Interviewer: The target is the bacterial molybdopterin synthase sulfur carrier subunit: MVEAKVQFFGPVRGIVRKKEQIVVLDDGATLRGLLEELGRSNGPEFQCYIVVEGATLNPALLVALNGQSVDRIQNLDTPLPHGSVVDVMLAVPIKGG

The starting binder is a nanobody, numbered sequentially along its chain: QVQLVESGGGLVQPRGSLRLSCAASGFTLSDAYVSWYRQAPGKEREMVSTIFRHGNPTNYSDSVKGRFTISRDNAKNTVYLHMNSLKPEDTAVYYCNADTPDYEPWGQGTQVTVSS

Modelled complex:
């Protein structure tokens, strides 16, 4: 089993209503698999940003794996090391404020 | 007390340059995603640029790519937005926001006005 700690930053916290989430996946799980699980577990508003058809993510979704930004096309199928920290942020307009 | 203070805004001519500063107190910016946003009158606040918490990966909106540079000075606990080739459409209040696991502070904003 692979355990990953997902940390949410910025406006996405208002959508998922949490600052972090621990996700446990099968051995050999990839960042793509993690993002699909996050989409499944965090409701339809968030799931709209997790469109992982082919190698493409929604451009508004910013993802880092262990502090390194993730290329929307090339890095999704890399296996996740156990204990990975995955940062998720949305670059969307902010109402109010 | 956790606080961000923006500074460096002002009136500038088109094609001019400004450097905005976002200084943190009460917490350490080195572990934060730091973003600059801007809001023009009657518009939604939009993301301008973000610097990632673990290095130098940066993100820019299409409207500012090639003209603006975000940077971090951890010794001063400060993030900068270097704005070059300024245009009247860059006129806005610029806000800095830090996102850490524990804190999500915003500054009060600094006005940038680009006159013709």
């Amino acid at each position: 089993m692979v355990e990953a700690k997902v940390q949410f930053f910025g406006p996405v916290r208002g959508i998922v209503r949490k600052k972090e989430q621990i996700v446990v996946l099968d051995d050999g799980a990839t960042l793509r698999g993690l993002l699909e699980e996050l989409g499944r577990s965090n409701g339809p508003e968030f799931q709209c940003y997790i469109v992982v058809e082919g190698a493409t993510l929604n451009p508004a979704l910013l993802v880092a794996l262990n502090g390194q930004s993730v290329d929307r096309i090339q890095n999704l199928d890399t296996p996740l090391p156990h204990g990975s920290v995955v940062d998720v942020m949305l670059a969307v307009p902010i109402k109010g404020g | 007390q956790v606080q961000l203070v923006e500074s460096g805004g002002g009136l500038v001519q088109p094609r001019g340059s400004l450097r905005l500063s976002c200084a943190a107190s009460g917490f350490t910016l080195s572990d934060a995603y730091v973003s600059w946003y801007r809001q023009a009158p009657g518009k939604e606040r939009e993301m301008v640029s973000t610097i990632f918490r673990h290095g130098n990966p940066t993100n820019y909106s299409d409207s500012v790519k090639g003209r603006f540079t975000i940077s971090r000075d951890n010794a001063k606990n400060t993030v900068y937005l270097h704005m070059n080739s300024l245009k009247p459409e860059d006129t806005a209040v610029y806000y800095c926001n830090a996102d850490t696991p524990d804190y999500e502070p915003w500054g009060q904003g600094t006005q940038v006005t680009v006159s013709s």

What is the site like?

Designer: It spans target strands bearing F9, L62, D87 and M89, helical R13, and loop residues including K19 and the tail around I94. Every structure and binding outcome here is computed, not measured.

Interviewer: Each step modifies the best design so far, our reference. Verdict on H54→R + E104→D?

Designer: Predicted neutral, so the start remains the reference. These CDR2 and CDR3 replacements leave the binder as it began, without a reliable placement on the target.

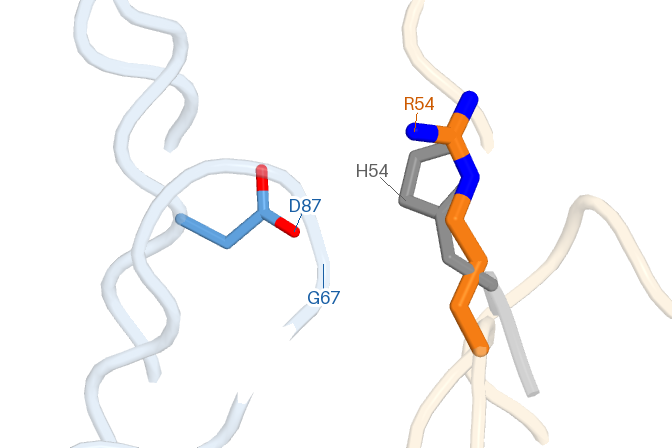
H54→R near target G67 and D87, with the old side chain gray, the new one orange and target residues blue. The close-ups each come from a single predicted structure, whose polar contacts are dashed; some don't hold up in repeat predictions, and the text doesn't count them.

Interviewer: Does T50→S + D102→H leave predicted binding unchanged?

Designer: No, it goes down. CDR2 loses a methyl group and CDR3 a negative charge, but the placement is too uncertain to explain the decline.

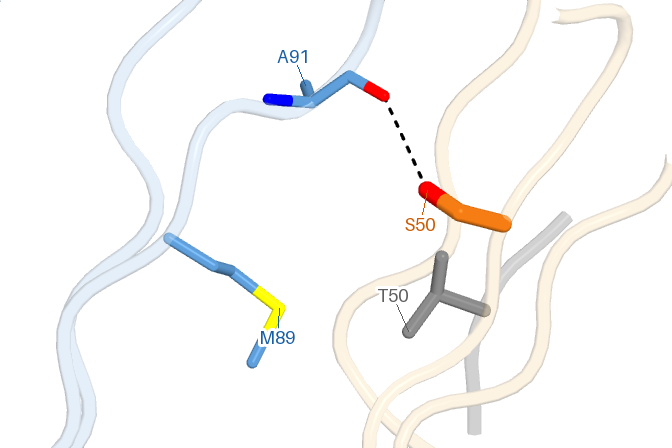
T50→S near target M89 and A91.

Interviewer: Should T50→S + Y103→G bind worse than the reference?

Designer: Yes, worse in the prediction. Glycine removes an aromatic ring and may loosen CDR3, though there are no dependable contacts to compare.

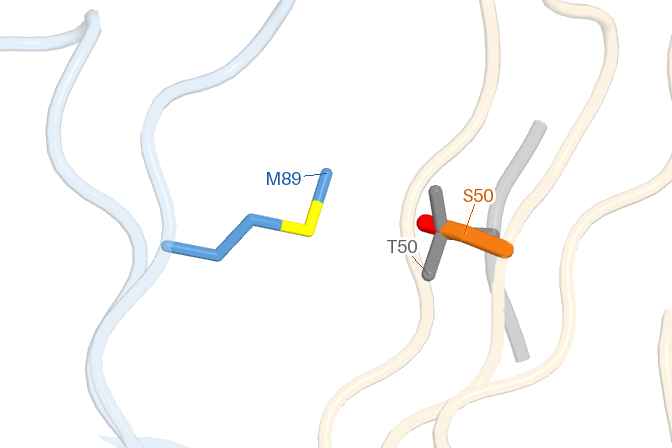
T50→S near target M89.

Interviewer: Might R53→H + Y103→E be expected to bind more poorly?

Designer: Yes, poorer binding is expected. Both replacements make the loops more negative, but the binder's position remains unresolved.

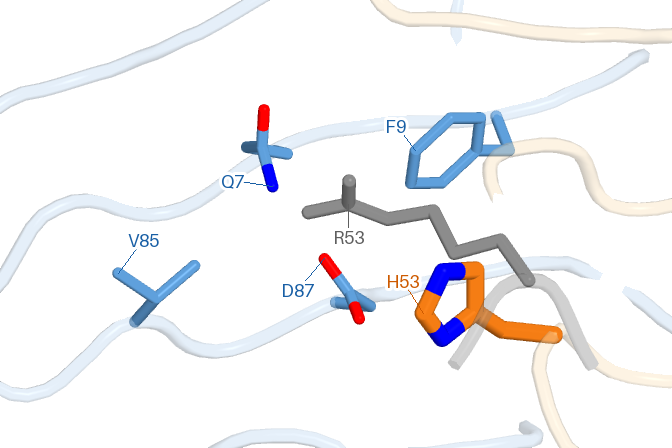
R53→H near target Q7, F9, V85 and D87.

Interviewer: Verdict on N59→H?

Designer: Predicted beneficial, and it becomes the reference. The binder now adopts a credible pose, with this CDR2 histidine against target L62 and A91. Its ring probably covers that nonpolar patch better than asparagine's small amide.

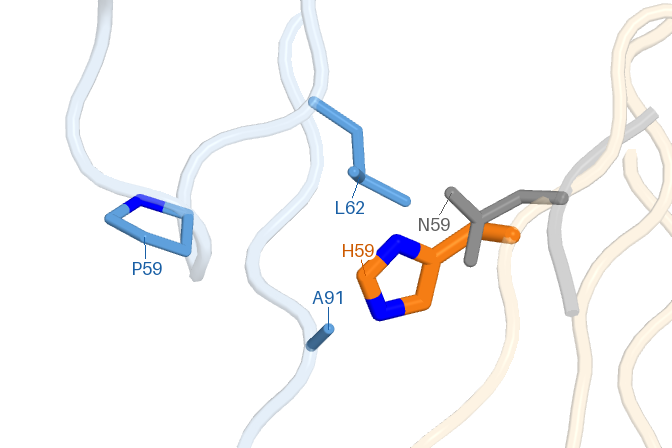
N59→H near target P59, L62 and A91.

Interviewer: Does Y33→F + H59→L leave predicted binding unchanged?

Designer: No, it falls, and the pose becomes uncertain. In the reference, Y33 of CDR1 lies against target F9, D87 and M89, hydrogen-bonding to D87. Phenylalanine lacks the hydroxyl for that bond, and leucine lacks histidine's flat ring. Either loss could matter.

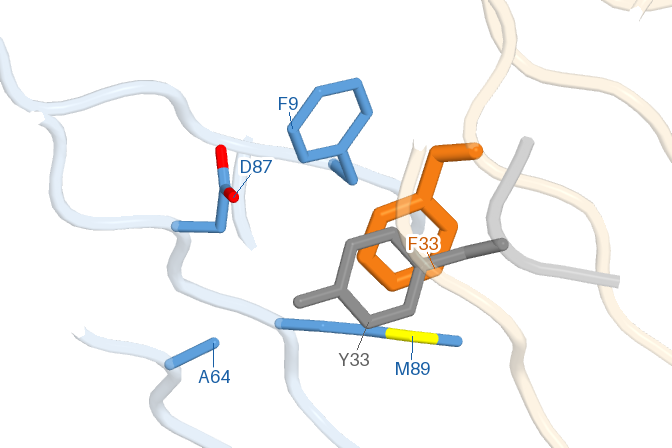
Y33→F near target F9, A64, D87 and M89.

Interviewer: Should S35→K + H54→N bind worse than the reference?

Designer: Yes, far worse, with no dependable pose predicted. The binder's S35 only grazes target M89, as its H54 does target G67. A long, charged lysine may fit badly beside methionine, though its effect isn't isolated.

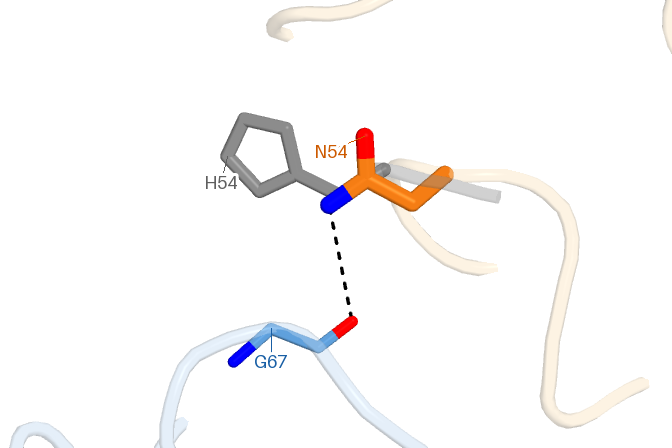
H54→N near target G67.

Interviewer: Might S35→L + R53→L be expected to bind more poorly?

Designer: Yes, poorer binding is expected, and the placement turns unreliable. The binder's R53 hydrogen-bonds to target Q7, rests on F9 and forms a salt bridge with D87. Leucine can make neither polar link, and extra bulk at binder position 35 may crowd the interface.

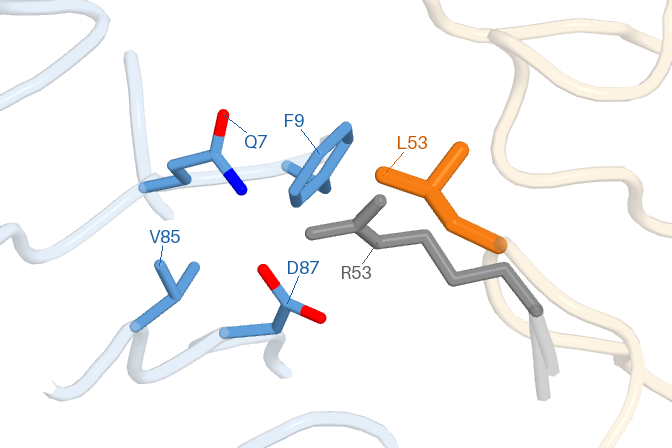
R53→L near target Q7, F9, V85 and D87.

Interviewer: Verdict on H59→V + E104→L?

Designer: Predicted detrimental, with no settled pose. Valine has less reach than histidine toward target L62 and A91, while leucine cannot reproduce the salt bridge from binder E104 to target R13.

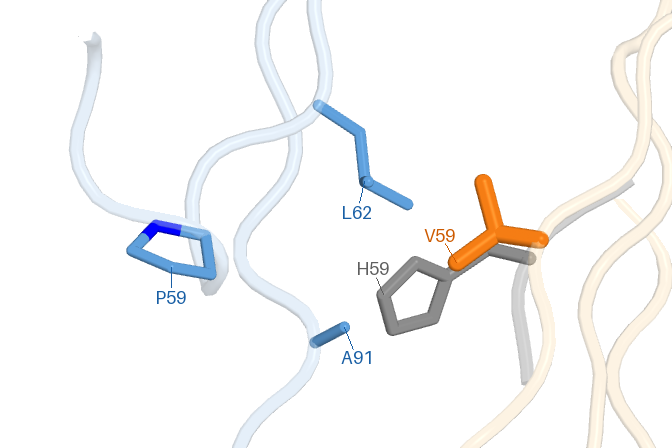
H59→V near target P59, L62 and A91.

Interviewer: Does D102→E + E104→D leave predicted binding unchanged?

Designer: Yes, essentially, so the reference stays. Binder position 102 makes no lasting contact either way. The shorter D104 only brushes target R13, giving up the salt bridge at no evident overall cost.

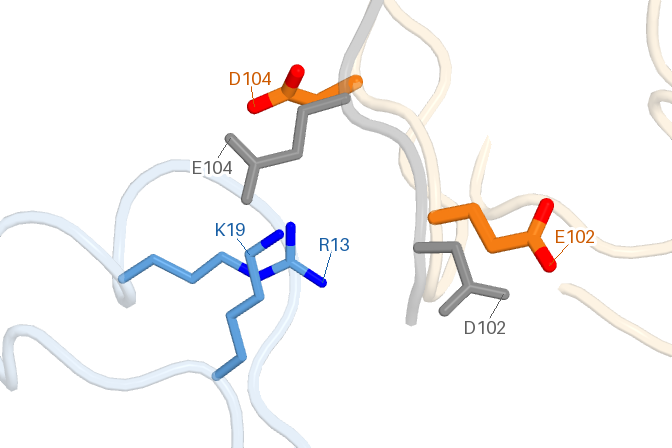
D102→E + E104→D near target R13 and K19.

Interviewer: Should P57→A + P101→N bind worse than the reference?

Designer: No, it should bind far better, and both replacements carry forward. In CDR3, P101 merely skims target F9 and K19. N101 sits against F9, hydrogen-bonds to the target backbone at F8 and K19, and also bonds to K19 through its own backbone. Proline has no hydrogen to donate, which plausibly explains the gain. However, A57 in CDR2 eases away from target S69, and its share is unknown.

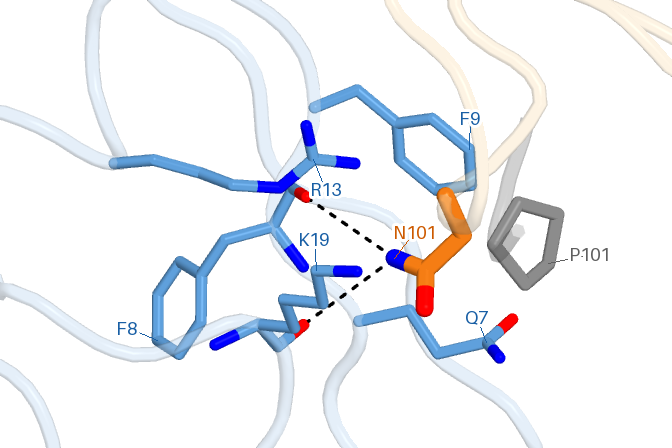
P101→N near target Q7, F8, F9, R13 and K19.

Interviewer: Might F52→H + H59→D be expected to bind more poorly?

Designer: Yes, much poorer binding is expected, although binder H54 moves against target G67. The binder's F52 covers target L62, A64 and S69, whereas the more polar histidine hardly reaches L62 and S69. D59 keeps target L62 but loses A91 and approaches target D71, probably causing repulsion.

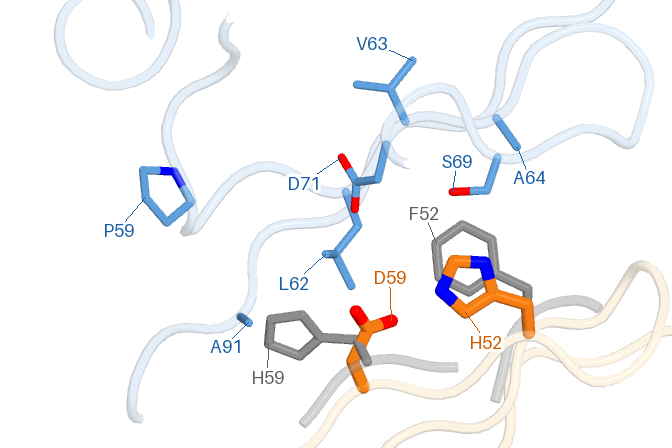
F52→H + H59→D near target L62, A64, S69, D71 and A91.

Interviewer: Verdict on R53→V + D99→V?

Designer: Predicted strongly detrimental. V53 loses arginine's hold on target Q7, F9 and D87. In CDR3, D99 touches target F9, hydrogen-bonds to the G10 backbone and pairs with R13; valine only grazes F9 and G10. Binder F52, H59 and N101 also shed contacts, suggesting that these charged residues help seat their neighbours.

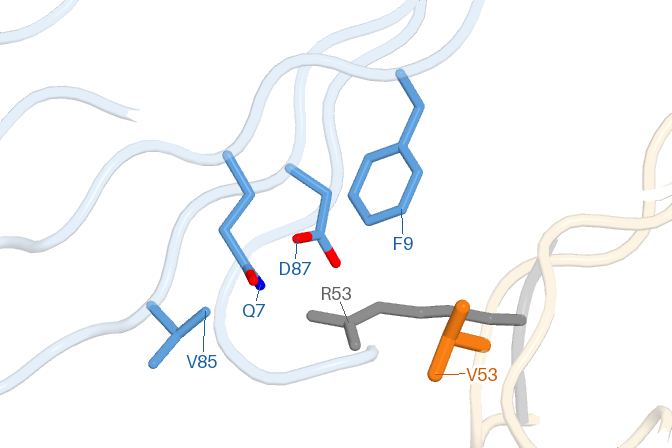
R53→V near target Q7, F9, V85 and D87.

Interviewer: Does H54→W + E104→D leave predicted binding unchanged?

Designer: No, it goes up, giving a new reference. The broad tryptophan ring settles against target G67, where glycine leaves the backbone exposed and histidine barely reached. D104 keeps the salt bridge to target R13, and binder N101 gains contact with target Q7. Tryptophan is the likelier contributor, but the pair isn't separated.

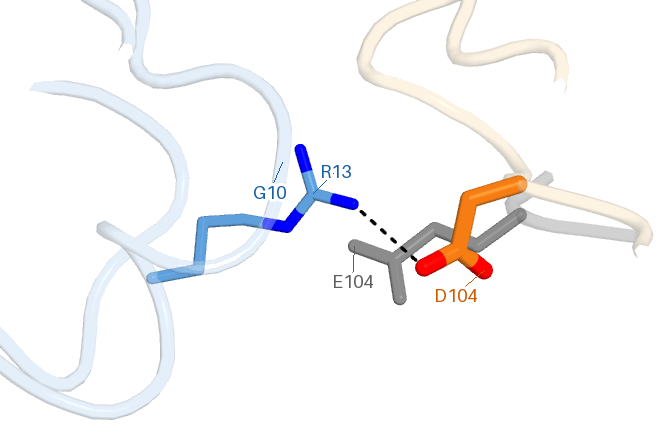
E104→D near target G10 and R13.

Interviewer: Should Y33→S + D99→E bind worse than the reference?

Designer: Yes, far worse, and the predicted pose loses its certainty. Serine removes the ring lying on target F9 and M89. Glutamate keeps the charge, but its extra length may misalign the bonds to target G10 and R13.

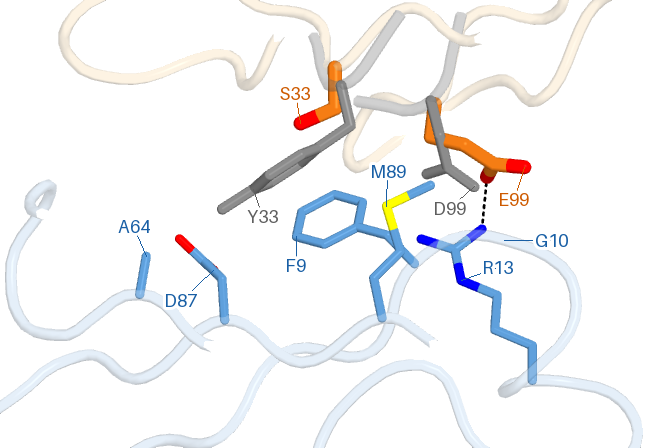
Y33→S + D99→E near target F9, G10, R13, D87 and M89.

Interviewer: Might Y33→R + D102→N be expected to bind more poorly?

Designer: Yes, far poorer binding is expected. R33 still meets target F9 and M89 but loses the bond to D87, despite their opposite charges. N102 loses the backbone hydrogen bond that D102 makes to target K19 in the reference. CDR2 also shifts, with binder F52 leaving target L62 and S69 for D87.

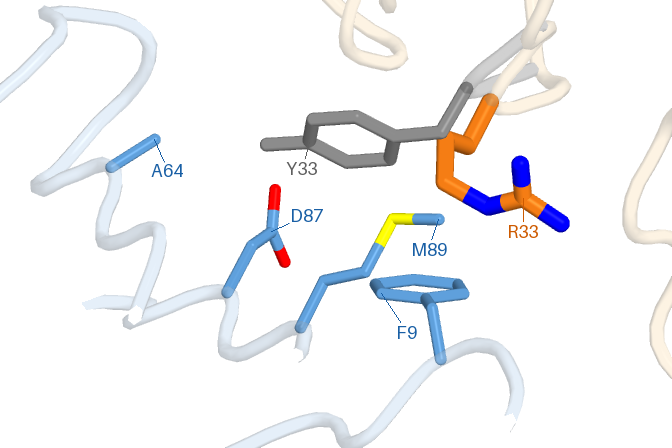
Y33→R near target F9, A64, D87 and M89.

Interviewer: Verdict on D99→A + N101→D?

Designer: Predicted detrimental. Alanine keeps target F9 but drops the G10 bond and R13 salt bridge. Aspartate lacks asparagine's amide donor, and the bonds to the target backbone at F8 and K19 vanish. New backbone bonds from binder T100 and D101 to target R13 apparently don't compensate.

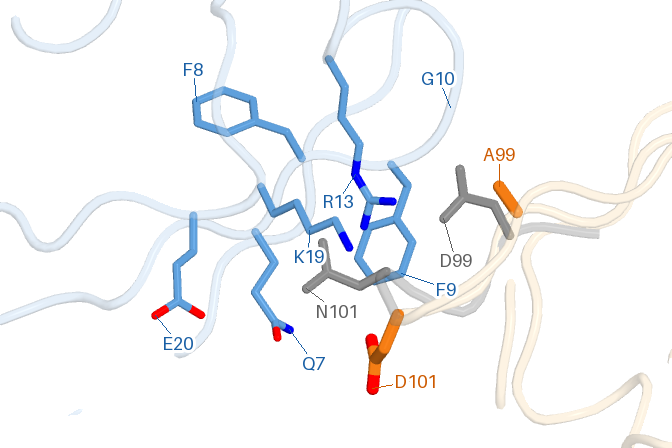
D99→A + N101→D near target F8, F9, G10, R13 and K19.

Interviewer: Does N101→Y + D102→W leave predicted binding unchanged?

Designer: No, it goes down. Y101 lies against target Q7, F9, K19 and E20 and hydrogen-bonds to E20, but forfeits the bonds to the target backbone. W102 only brushes target K19, losing its bond too. Well-placed hydrogen bonds seem to matter more here than bulk.

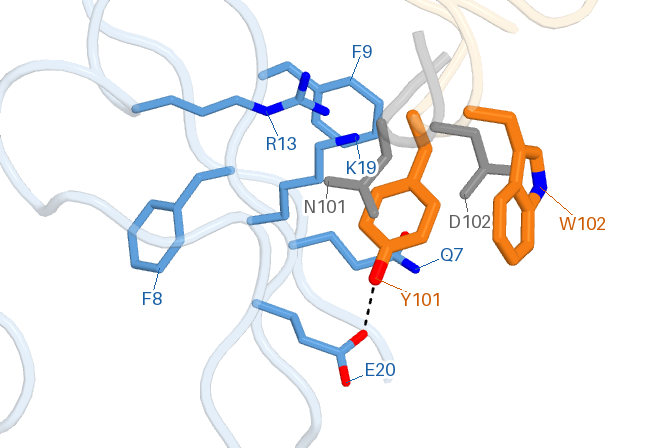
N101→Y + D102→W near target Q7, F8, F9, K19 and E20.

Interviewer: Which design is best overall?

Designer: The one carrying H54→W + P57→A + N59→H + P101→N + E104→D, predicted to bind far better than the start, with a confidently modelled interface: QVQLVESGGGLVQPRGSLRLSCAASGFTLSDAYVSWYRQAPGKEREMVSTIFRWGNATHYSDSVKGRFTISRDNAKNTVYLHMNSLKPEDTAVYYCNADTNDYDPWGQGTQVTVSS

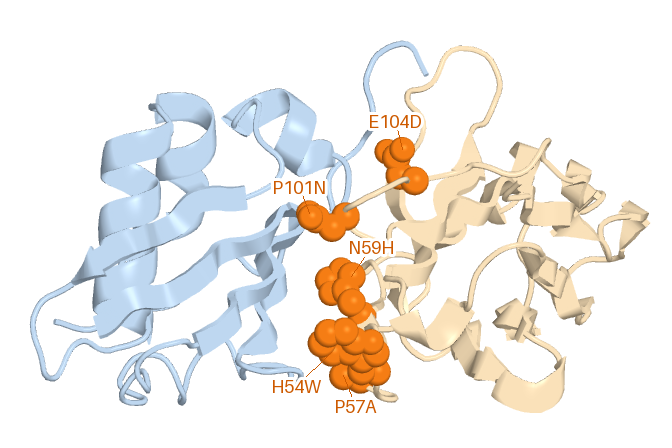
The final complex, target pale blue and binder pale orange, with side chains that differ from the start as orange spheres.

Interviewer: What does this target want from a binder?

Designer: The predictions favor tyrosine at binder position 33 and arginine at 53, both engaging target F9 and D87. They favor rings in CDR2: F52 and H59 around target L62, and W54 against G67. In CDR3, they favor short polar side chains: D99 and D104 for target R13, N101 for the target backbone, and D102 beside K19. Binder framework residues, including Y37, R45 and W106, hold the target's tail around I94, though no step probes them.

The predictions discourage bulk at binder positions 35 and 101, negative charge at 59, and removing the charges at 53 and 99. Those cautions come from paired replacements, so each is an inference; only N59→H shows its predicted effect alone.